# Fitting an antibody to ribosomal protein uL29

A phenylalanine stands on a helix of the large ribosomal subunit protein uL29, from the Terrabacteria group, one turn from another phenylalanine and close to several basic side chains. The binder facing it is an antibody Fv. The structures here are computed, and every outcome is a computational prediction of how binding changes, with nothing measured.

Target sequence: MAKNKKEKEIKKVVRESETDKIRKMDESMILKQIKELKQELFNLRFQAAVGKLENTASISKTKKQIARMKTVLTERANADKIGGNYGAQ

Starting antibody: VH: EVQLVESGGGLVQPDGSLRLSCAVSGYSDISDSLINWIRQAPGKGLEWVASVLNKRNIFYNPSVKGRITISRDDSKNTFYLQMNSLRAEDTAVYYCARFNIAYARPFDVVWGQGTLVTVSS VL: DIQLTQSPSSLSASVGDRVTITCRASQSISDNDVNLLNWYQQKPGKAPKLLIYAADDLESGVPSRFSGSGSGTDFTLTISSLQPEDFATYYCQQLDDFPFTFGQGTKVEIK

Modelled complex:
Amino acid sequence: MAKNKKEKEIKKVVRESETDKIRKMDESMILKQIKELKQELFNLRFQAAVGKLENTASISKTKKQIARMKTVLTERANADKIGGNYGAQ
Amino acid sequence: EVQLVESGGGLVQPDGSLRLSCAVSGYSDISDSLINWIRQAPGKGLEWVASVLNKRNIFYNPSVKGRITISRDDSKNTFYLQMNSLRAEDTAVYYCARFNIAYARPFDVVWGQGTLVTVSS
Amino acid sequence: DIQLTQSPSSLSASVGDRVTITCRASQSISDNDVNLLNWYQQKPGKAPKLLIYAADDLESGVPSRFSGSGSGTDFTLTISSLQPEDFATYYCQQLDDFPFTFGQGTKVEIK
Repeated sequence: MAKNKKEKEIKKVVRESETDKIRKMDESMILKQIKELKQELFNLRFQAAVGKLENTASISKTKKQIARMKTVLTERANADKIGGNYGAQ
Repeated sequence: EVQLVESGGGLVQPDGSLRLSCAVSGYSDISDSLINWIRQAPGKGLEWVASVLNKRNIFYNPSVKGRITISRDDSKNTFYLQMNSLRAEDTAVYYCARFNIAYARPFDVVWGQGTLVTVSS
Repeated sequence: DIQLTQSPSSLSASVGDRVTITCRASQSISDNDVNLLNWYQQKPGKAPKLLIYAADDLESGVPSRFSGSGSGTDFTLTISSLQPEDFATYYCQQLDDFPFTFGQGTKVEIK
């Protein structure tokens, strides 16, 4: 959190980050989109294997979006632990 | 709805040749279709034989390389498997299968019903 | 070549039983976000059909009693409550690298 706080402030001053857009989504929508992105990545990876997709930028872009969504889920899980540790049940 | 129909199977002598056909129908865009030939010897499992996406992207199992060639009739959505120097171990049901690899849609596989090739002396 | 080994080679089970079939690859067929493994069902005298792609994605129209899991080299197909129509042979296939090899198959017989 502290490590990413500086980056978030810079992004807020310039424009809303992709991760900040994801933070507006509820958990079920994030999980649904992760599933859809993994299905797309399967086909992109397959296209690369059979020579149709020569540009790895699409694969990298899709992987980065999945990583952003997992980051938000991890942040929320850590916030729940902090709340639970203070006796919230 | 995508449909595949294989044909051209039959009885052939060792060292003979045979051409199998896979007619593909029911779709408007073939560019994201990987056409596969997969075979199954009697009482045995499945073996991948070859795949074709387009004229530049054709792949063969090493076990059949040099004896098998894929081609297509651009005007009819028909794919051919030319099989030469046939051996007894090439006896199998030959399936064609279409893998939909368009990344904007879920992956899918459609199989034909198969065509039997029997190589016997 | 990537070899796939299925276990067991055959099994016999009763209607309602939970059935588990494994597929082990000779090397990883995954990256961090995707598993290059399909599961197929083949009934006697019929062509195979896709059950699951990408290790855990259920094909449209496949009953929810079928599920897939695993990553890396170890994958599992589960039938949560075996039905009479599930009598078939099941195959895994890797799509990580040519040749796109299959497992040897697992025959499921219903008592």

Antibody residues are marked heavy or light and numbered sequentially along each chain; unmarked residues belong to the target. Each round starts from the best design so far and is compared with it.

## 1. What does heavy N57→Q / light L95→G do?

The modelled interface is about as good as before, and neither substitution is kept. The longer heavy Q57 reaches V50, while light G95, lacking a side chain, gives up F42 and most of its contact with F46. Gain and loss may offset each other.

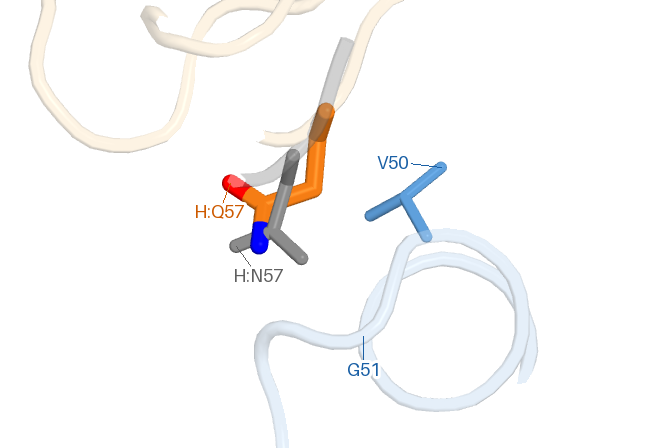
Heavy N57→Q beside target V50 and G51, with the old side chain gray, the new one orange and the target blue. The close-ups each come from a single predicted structure, whose polar contacts are dashed; the text follows the consensus of the predictions, so the two can differ.

## 2. How does heavy N57→Y / light D96→S / light F100→M fare?

The calculation shows no real preference, so nothing changes. The heavy Y57 ring spreads over V50, G51 and K52. That may compensate for light S96 losing the salt bridge to R45 and light M100 losing V50.

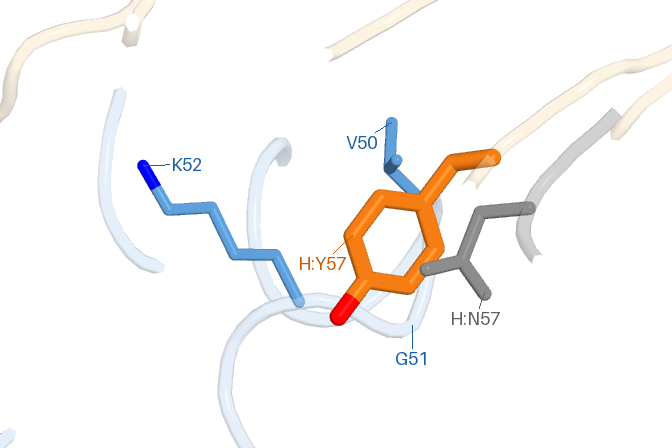
Heavy N57→Y with target V50, G51 and K52.

## 3. What comes of heavy A102→L / light D31→Y / light L36→F?

The set is disfavored by the calculation and dropped. Heavy L102 and light F36 keep their predecessors' contacts. Light Y31 adds contact with L41 and I59 but forfeits salt bridges to R45 and K63, probably a poor exchange on this basic patch.

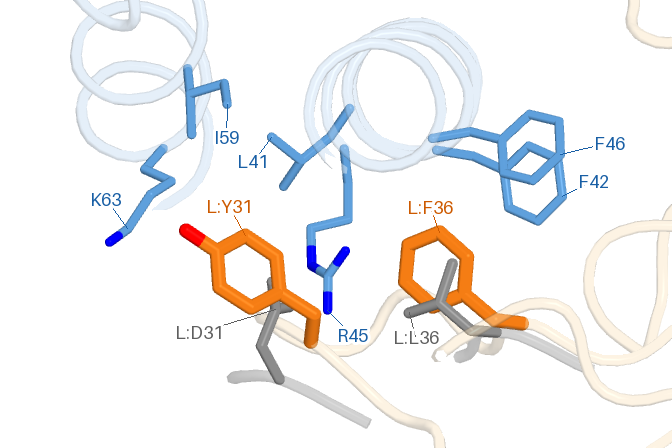
Light D31→Y and L36→F among target L41, F42, R45, F46, I59 and K63.

## 4. What about heavy A102→E / heavy Y103→S / light N32→E?

Together they are predicted to stabilize the complex, and all are carried forward. Heavy E102 retains the backbone hydrogen bond to N43, heavy S103 leaves E40 but stays against L44, and light E32 reaches K63. Extra negative charge may suit this lysine-rich target, though no new salt bridge appears.

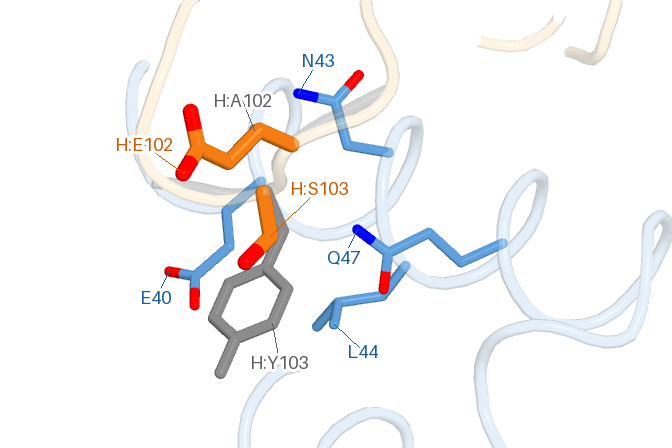
Heavy Y103→S and A102→E near target E40, N43, L44 and Q47.

## 5. What follows from heavy L53→W / heavy F107→V?

Predicted binding hardly moves, and the pair is set aside. Heavy W53 adds contact with V50 and a hydrogen bond to its backbone. The smaller heavy V107 keeps F42 but loses F46, possibly cancelling that gain.

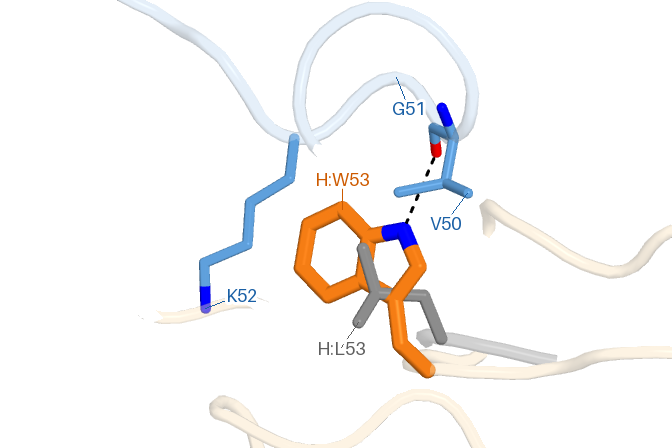
Heavy L53→W beside target V50, G51 and K52.

## 6. How does heavy L34→I / light V34→W / light L95→M turn out?

The modelled interface deteriorates sharply, and the set is discarded. The antibody cannot be placed reliably, so its new contacts are unknown. Light V34 lay against L41, F42 and R45, where tryptophan may be too bulky.

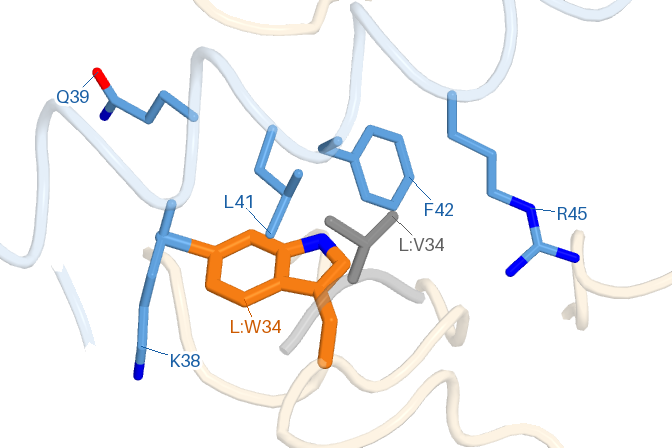
Light V34→W with target K38, Q39, L41, F42 and R45.

## 7. What does heavy F99→L / light V34→M / light L36→V bring?

The calculation strongly disfavors it, and it is dropped. Heavy L99 still meets F46, but without an aromatic ring. Light M34 trades R45 for K38, and the shorter light V36 also loses R45. A looser fit along this helix is a plausible cause.

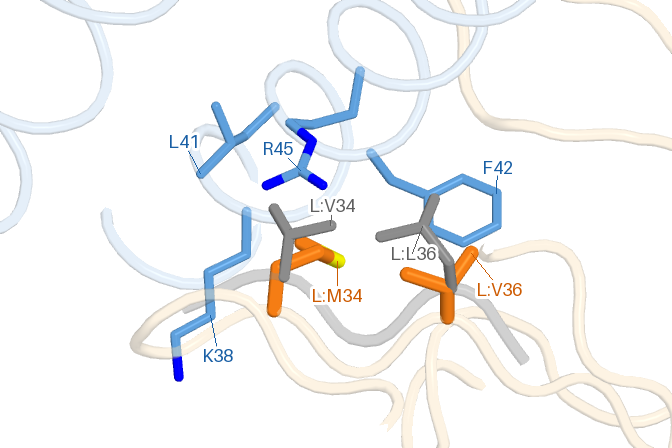
Light V34→M and L36→V against target K38, L41, F42 and R45.

## 8. What happens with light N35→I / light L95→Y / light D96→S?

These are predicted to destabilize the complex and are not kept. Light I35 still only grazes F42, light Y95 stays on F46, and light S96 loses the R45 salt bridge. Round 2 absorbed that same loss, so it may not be the whole explanation.

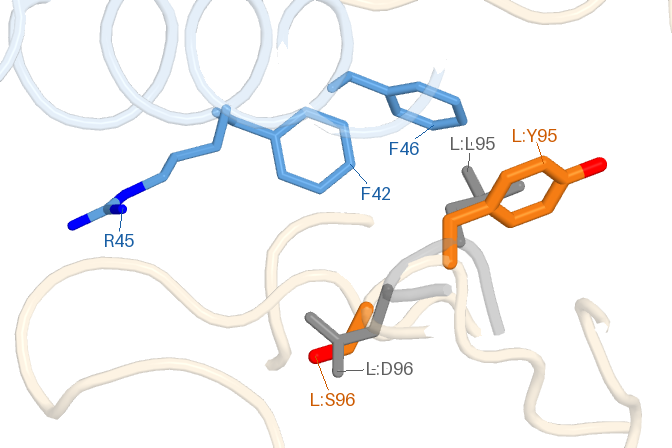
Light L95→Y and D96→S near target F42, R45 and F46.

## 9. How does heavy F59→Y / light D33→F / light D96→E compare?

The modelled interface improves, making this the best design so far. Light F33 surrenders a salt bridge to K70 but lies across L41, K63, I66, A67 and K70, where the lysines' hydrocarbon stems can help seat a ring. The heavy Y59 hydroxyl adds a hydrogen bond to the V50 backbone, and light E96 preserves the R45 salt bridge. Their separate contributions are unknown.

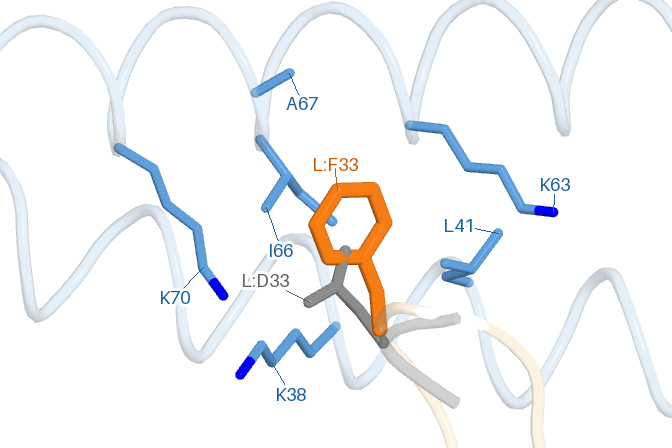
Light D33→F among target K38, L41, K63, I66, A67 and K70.

## 10. What is the effect of heavy S31→M / heavy L53→D / heavy F99→I?

A large destabilization is predicted, and the set is rejected. Heavy M31 loses the backbone hydrogen bond to K52. Heavy D53 gives up nonpolar contact with V50 and K52 without forming a salt bridge. Heavy I99 still touches F46, though perhaps less snugly than the ring did.

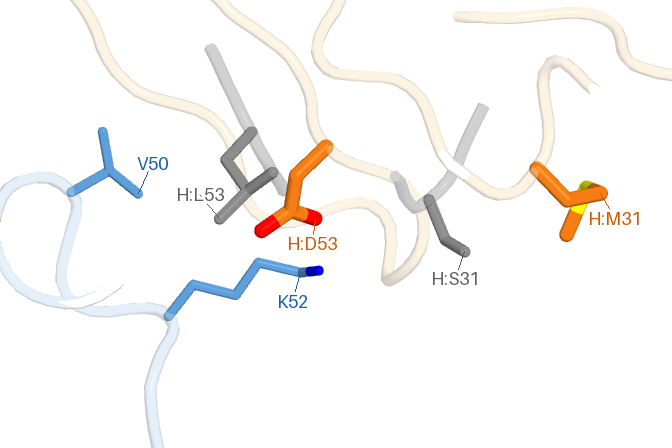
Heavy L53→D and S31→M beside target V50 and K52.

## 11. Where does heavy S28→A / heavy N100→L / heavy R105→K lead?

The calculation rates it about level, and it is not adopted. Heavy positions 28 and 100 have little or no target contact before or after. Heavy K105 bonds to N43 through its backbone, as arginine did, which may explain the indifference.

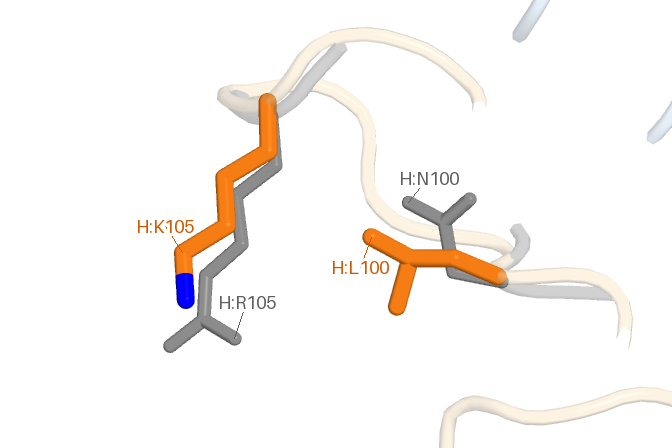
Heavy R105→K and N100→L, with no target residue close enough to draw.

## 12. What does heavy L34→W / heavy F107→Q / light L95→Y do?

It is heavily disfavored by the calculation and abandoned. No trustworthy binding arrangement emerges. All three original residues touched F46, so adding two large rings and a polar amide may spoil the pocket around it.

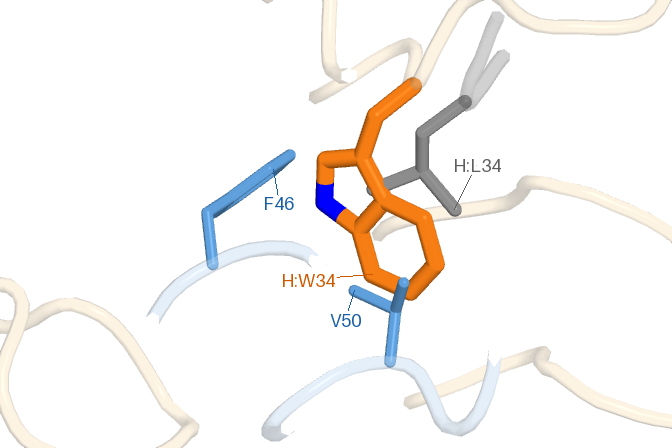
Heavy L34→W with target F46 and V50.

## 13. How does light E32→I / light F33→E / light N38→H fare?

The modelled interface deteriorates, and the best design so far stands. Light I32 gains contact with K63, and light H38 with F42. Light E33 forms salt bridges to K38 and K70, yet these apparently do not replace the ring's broad nonpolar contact.

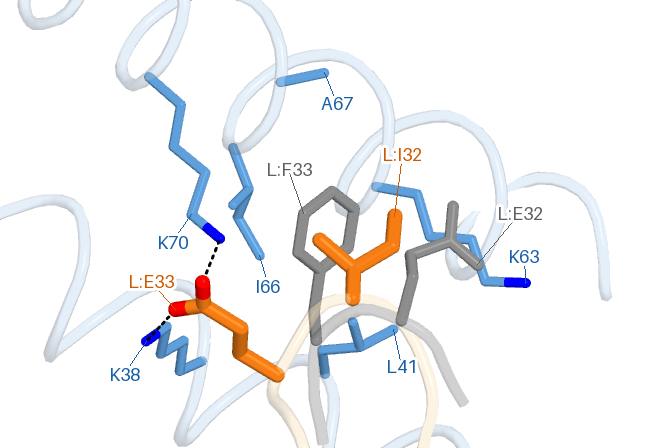
Light F33→E and E32→I near target K38, L41, K63, I66, A67 and K70.

## 14. What comes of heavy N57→D / light L95→I / light F100→I?

The trio is predicted to destabilize the complex and is dropped. Heavy D57 stays peripheral, and light I95 adds F42 to its contact with F46. Light I100 loses V50 and nearly loses F46, the most evident cost.

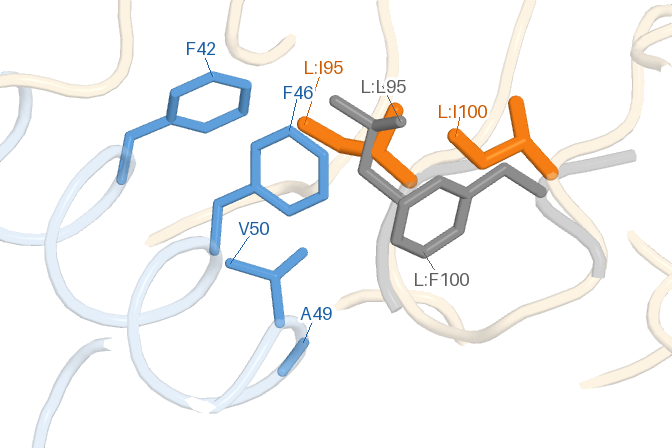
Light L95→I and F100→I facing target F42, F46, A49 and V50.

## 15. What about heavy S31→Y / heavy F107→T / light F33→D?

The calculation disfavors this set, so it is discarded. Heavy Y31 loses the hydrogen bond to K52, and heavy T107 exchanges F46 for a hydrogen bond to N43. Light D33 regains the K70 salt bridge but covers less surface, again suggesting that a ring fits better there.

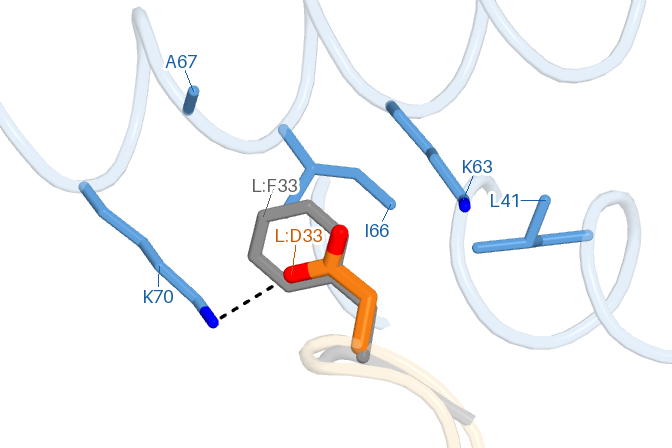
Light F33→D with target L41, K63, I66, A67 and K70.

## 16. What follows from heavy S31→R / light L95→I?

Predicted stability is essentially unchanged, and neither is kept. Heavy R31 preserves the backbone hydrogen bond to K52, while light I95 touches both F42 and F46. Its tolerance here suggests that the other substitutions drove the decline in round 14.

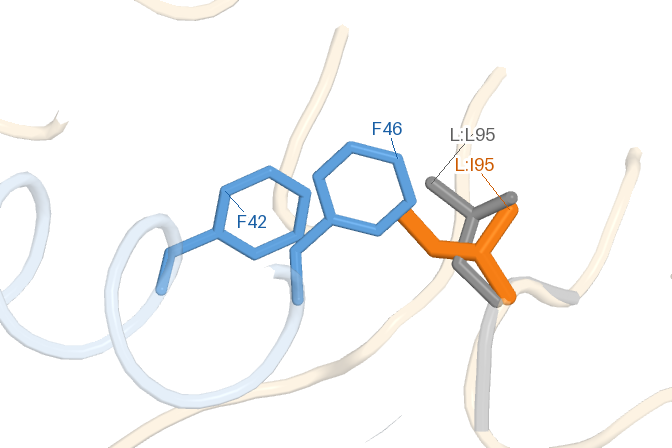
Light L95→I against target F42 and F46.

## 17. How does heavy I101→A / heavy R105→K turn out?

The pair is favored by the calculation and carried forward. Heavy A101 trades K52 for N43 while keeping F46 and its backbone bond to Q47, and heavy K105 still bonds to N43. Heavy S103 and the heavy A104 backbone gain hydrogen bonds to E40, so the smaller side chains may let the loop settle closer.

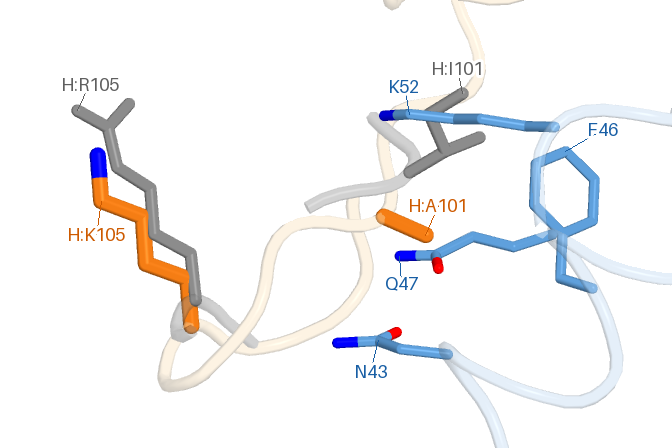
Heavy I101→A and R105→K near target N43, F46, Q47 and K52.

## 18. What happens with heavy F99→Y / light L36→W / light L37→P?

The modelled interface deteriorates greatly, and the set is rejected. Heavy Y99 keeps F46, light W36 keeps F42 and R45, and light P37 loses only a glancing contact with F42. These contacts do not explain the drop; crowding or a proline-distorted loop might.

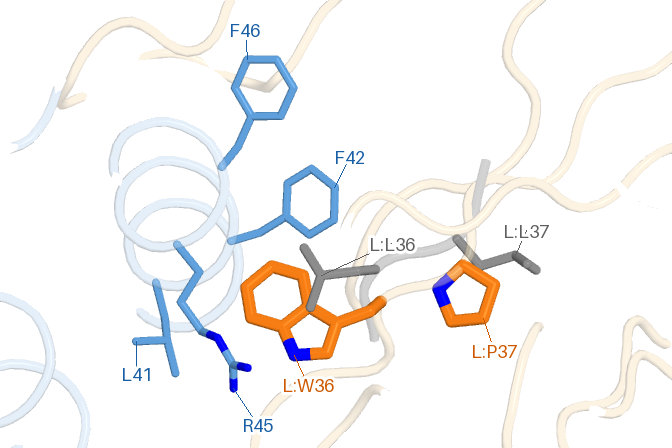
Light L36→W and L37→P beside target L41, F42, R45 and F46.

## Which design comes out ahead?

The best is the round 17 design, which combines the substitutions of rounds 4, 9 and 17. It is predicted to bind far better than the start, with a confidently modelled interface.

Final antibody: VH: EVQLVESGGGLVQPDGSLRLSCAVSGYSDISDSLINWIRQAPGKGLEWVASVLNKRNIYYNPSVKGRITISRDDSKNTFYLQMNSLRAEDTAVYYCARFNAESAKPFDVVWGQGTLVTVSS VL: DIQLTQSPSSLSASVGDRVTITCRASQSISDEFVNLLNWYQQKPGKAPKLLIYAADDLESGVPSRFSGSGSGTDFTLTISSLQPEDFATYYCQQLEDFPFTFGQGTKVEIK

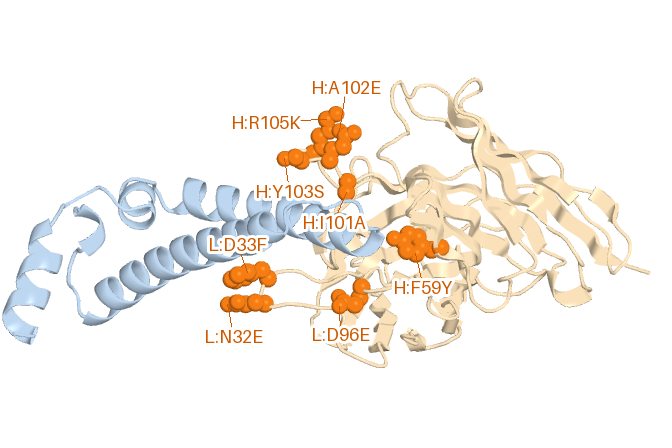
The final complex, with the target pale blue, the antibody pale orange and side chains that differ from the start as orange spheres.

## What does this target want from a binder?

The predictions favor a fitted nonpolar surface around F42, F46 and V50, supplied by heavy L34, F99 and F107 and light V34, L36 and F100. Every set altering heavy L34, heavy F99, light V34 or light L36 is disfavored, although these positions are never tested alone.

Around that core, the favored design places an aromatic ring at light 33 against I66 and its neighbors, acids at light 31 and 96 toward R45 and K63, and a tyrosine at heavy 59 bonding to the V50 backbone. Small residues at heavy 101 and 103 appear to suit a loop that reaches E40, N43 and Q47 largely through backbone hydrogen bonds.

The calculations argue against crowding the core with tryptophan, stripping away several of its nonpolar contacts at once, or exchanging the light 33 ring for an acid merely because lysines are nearby.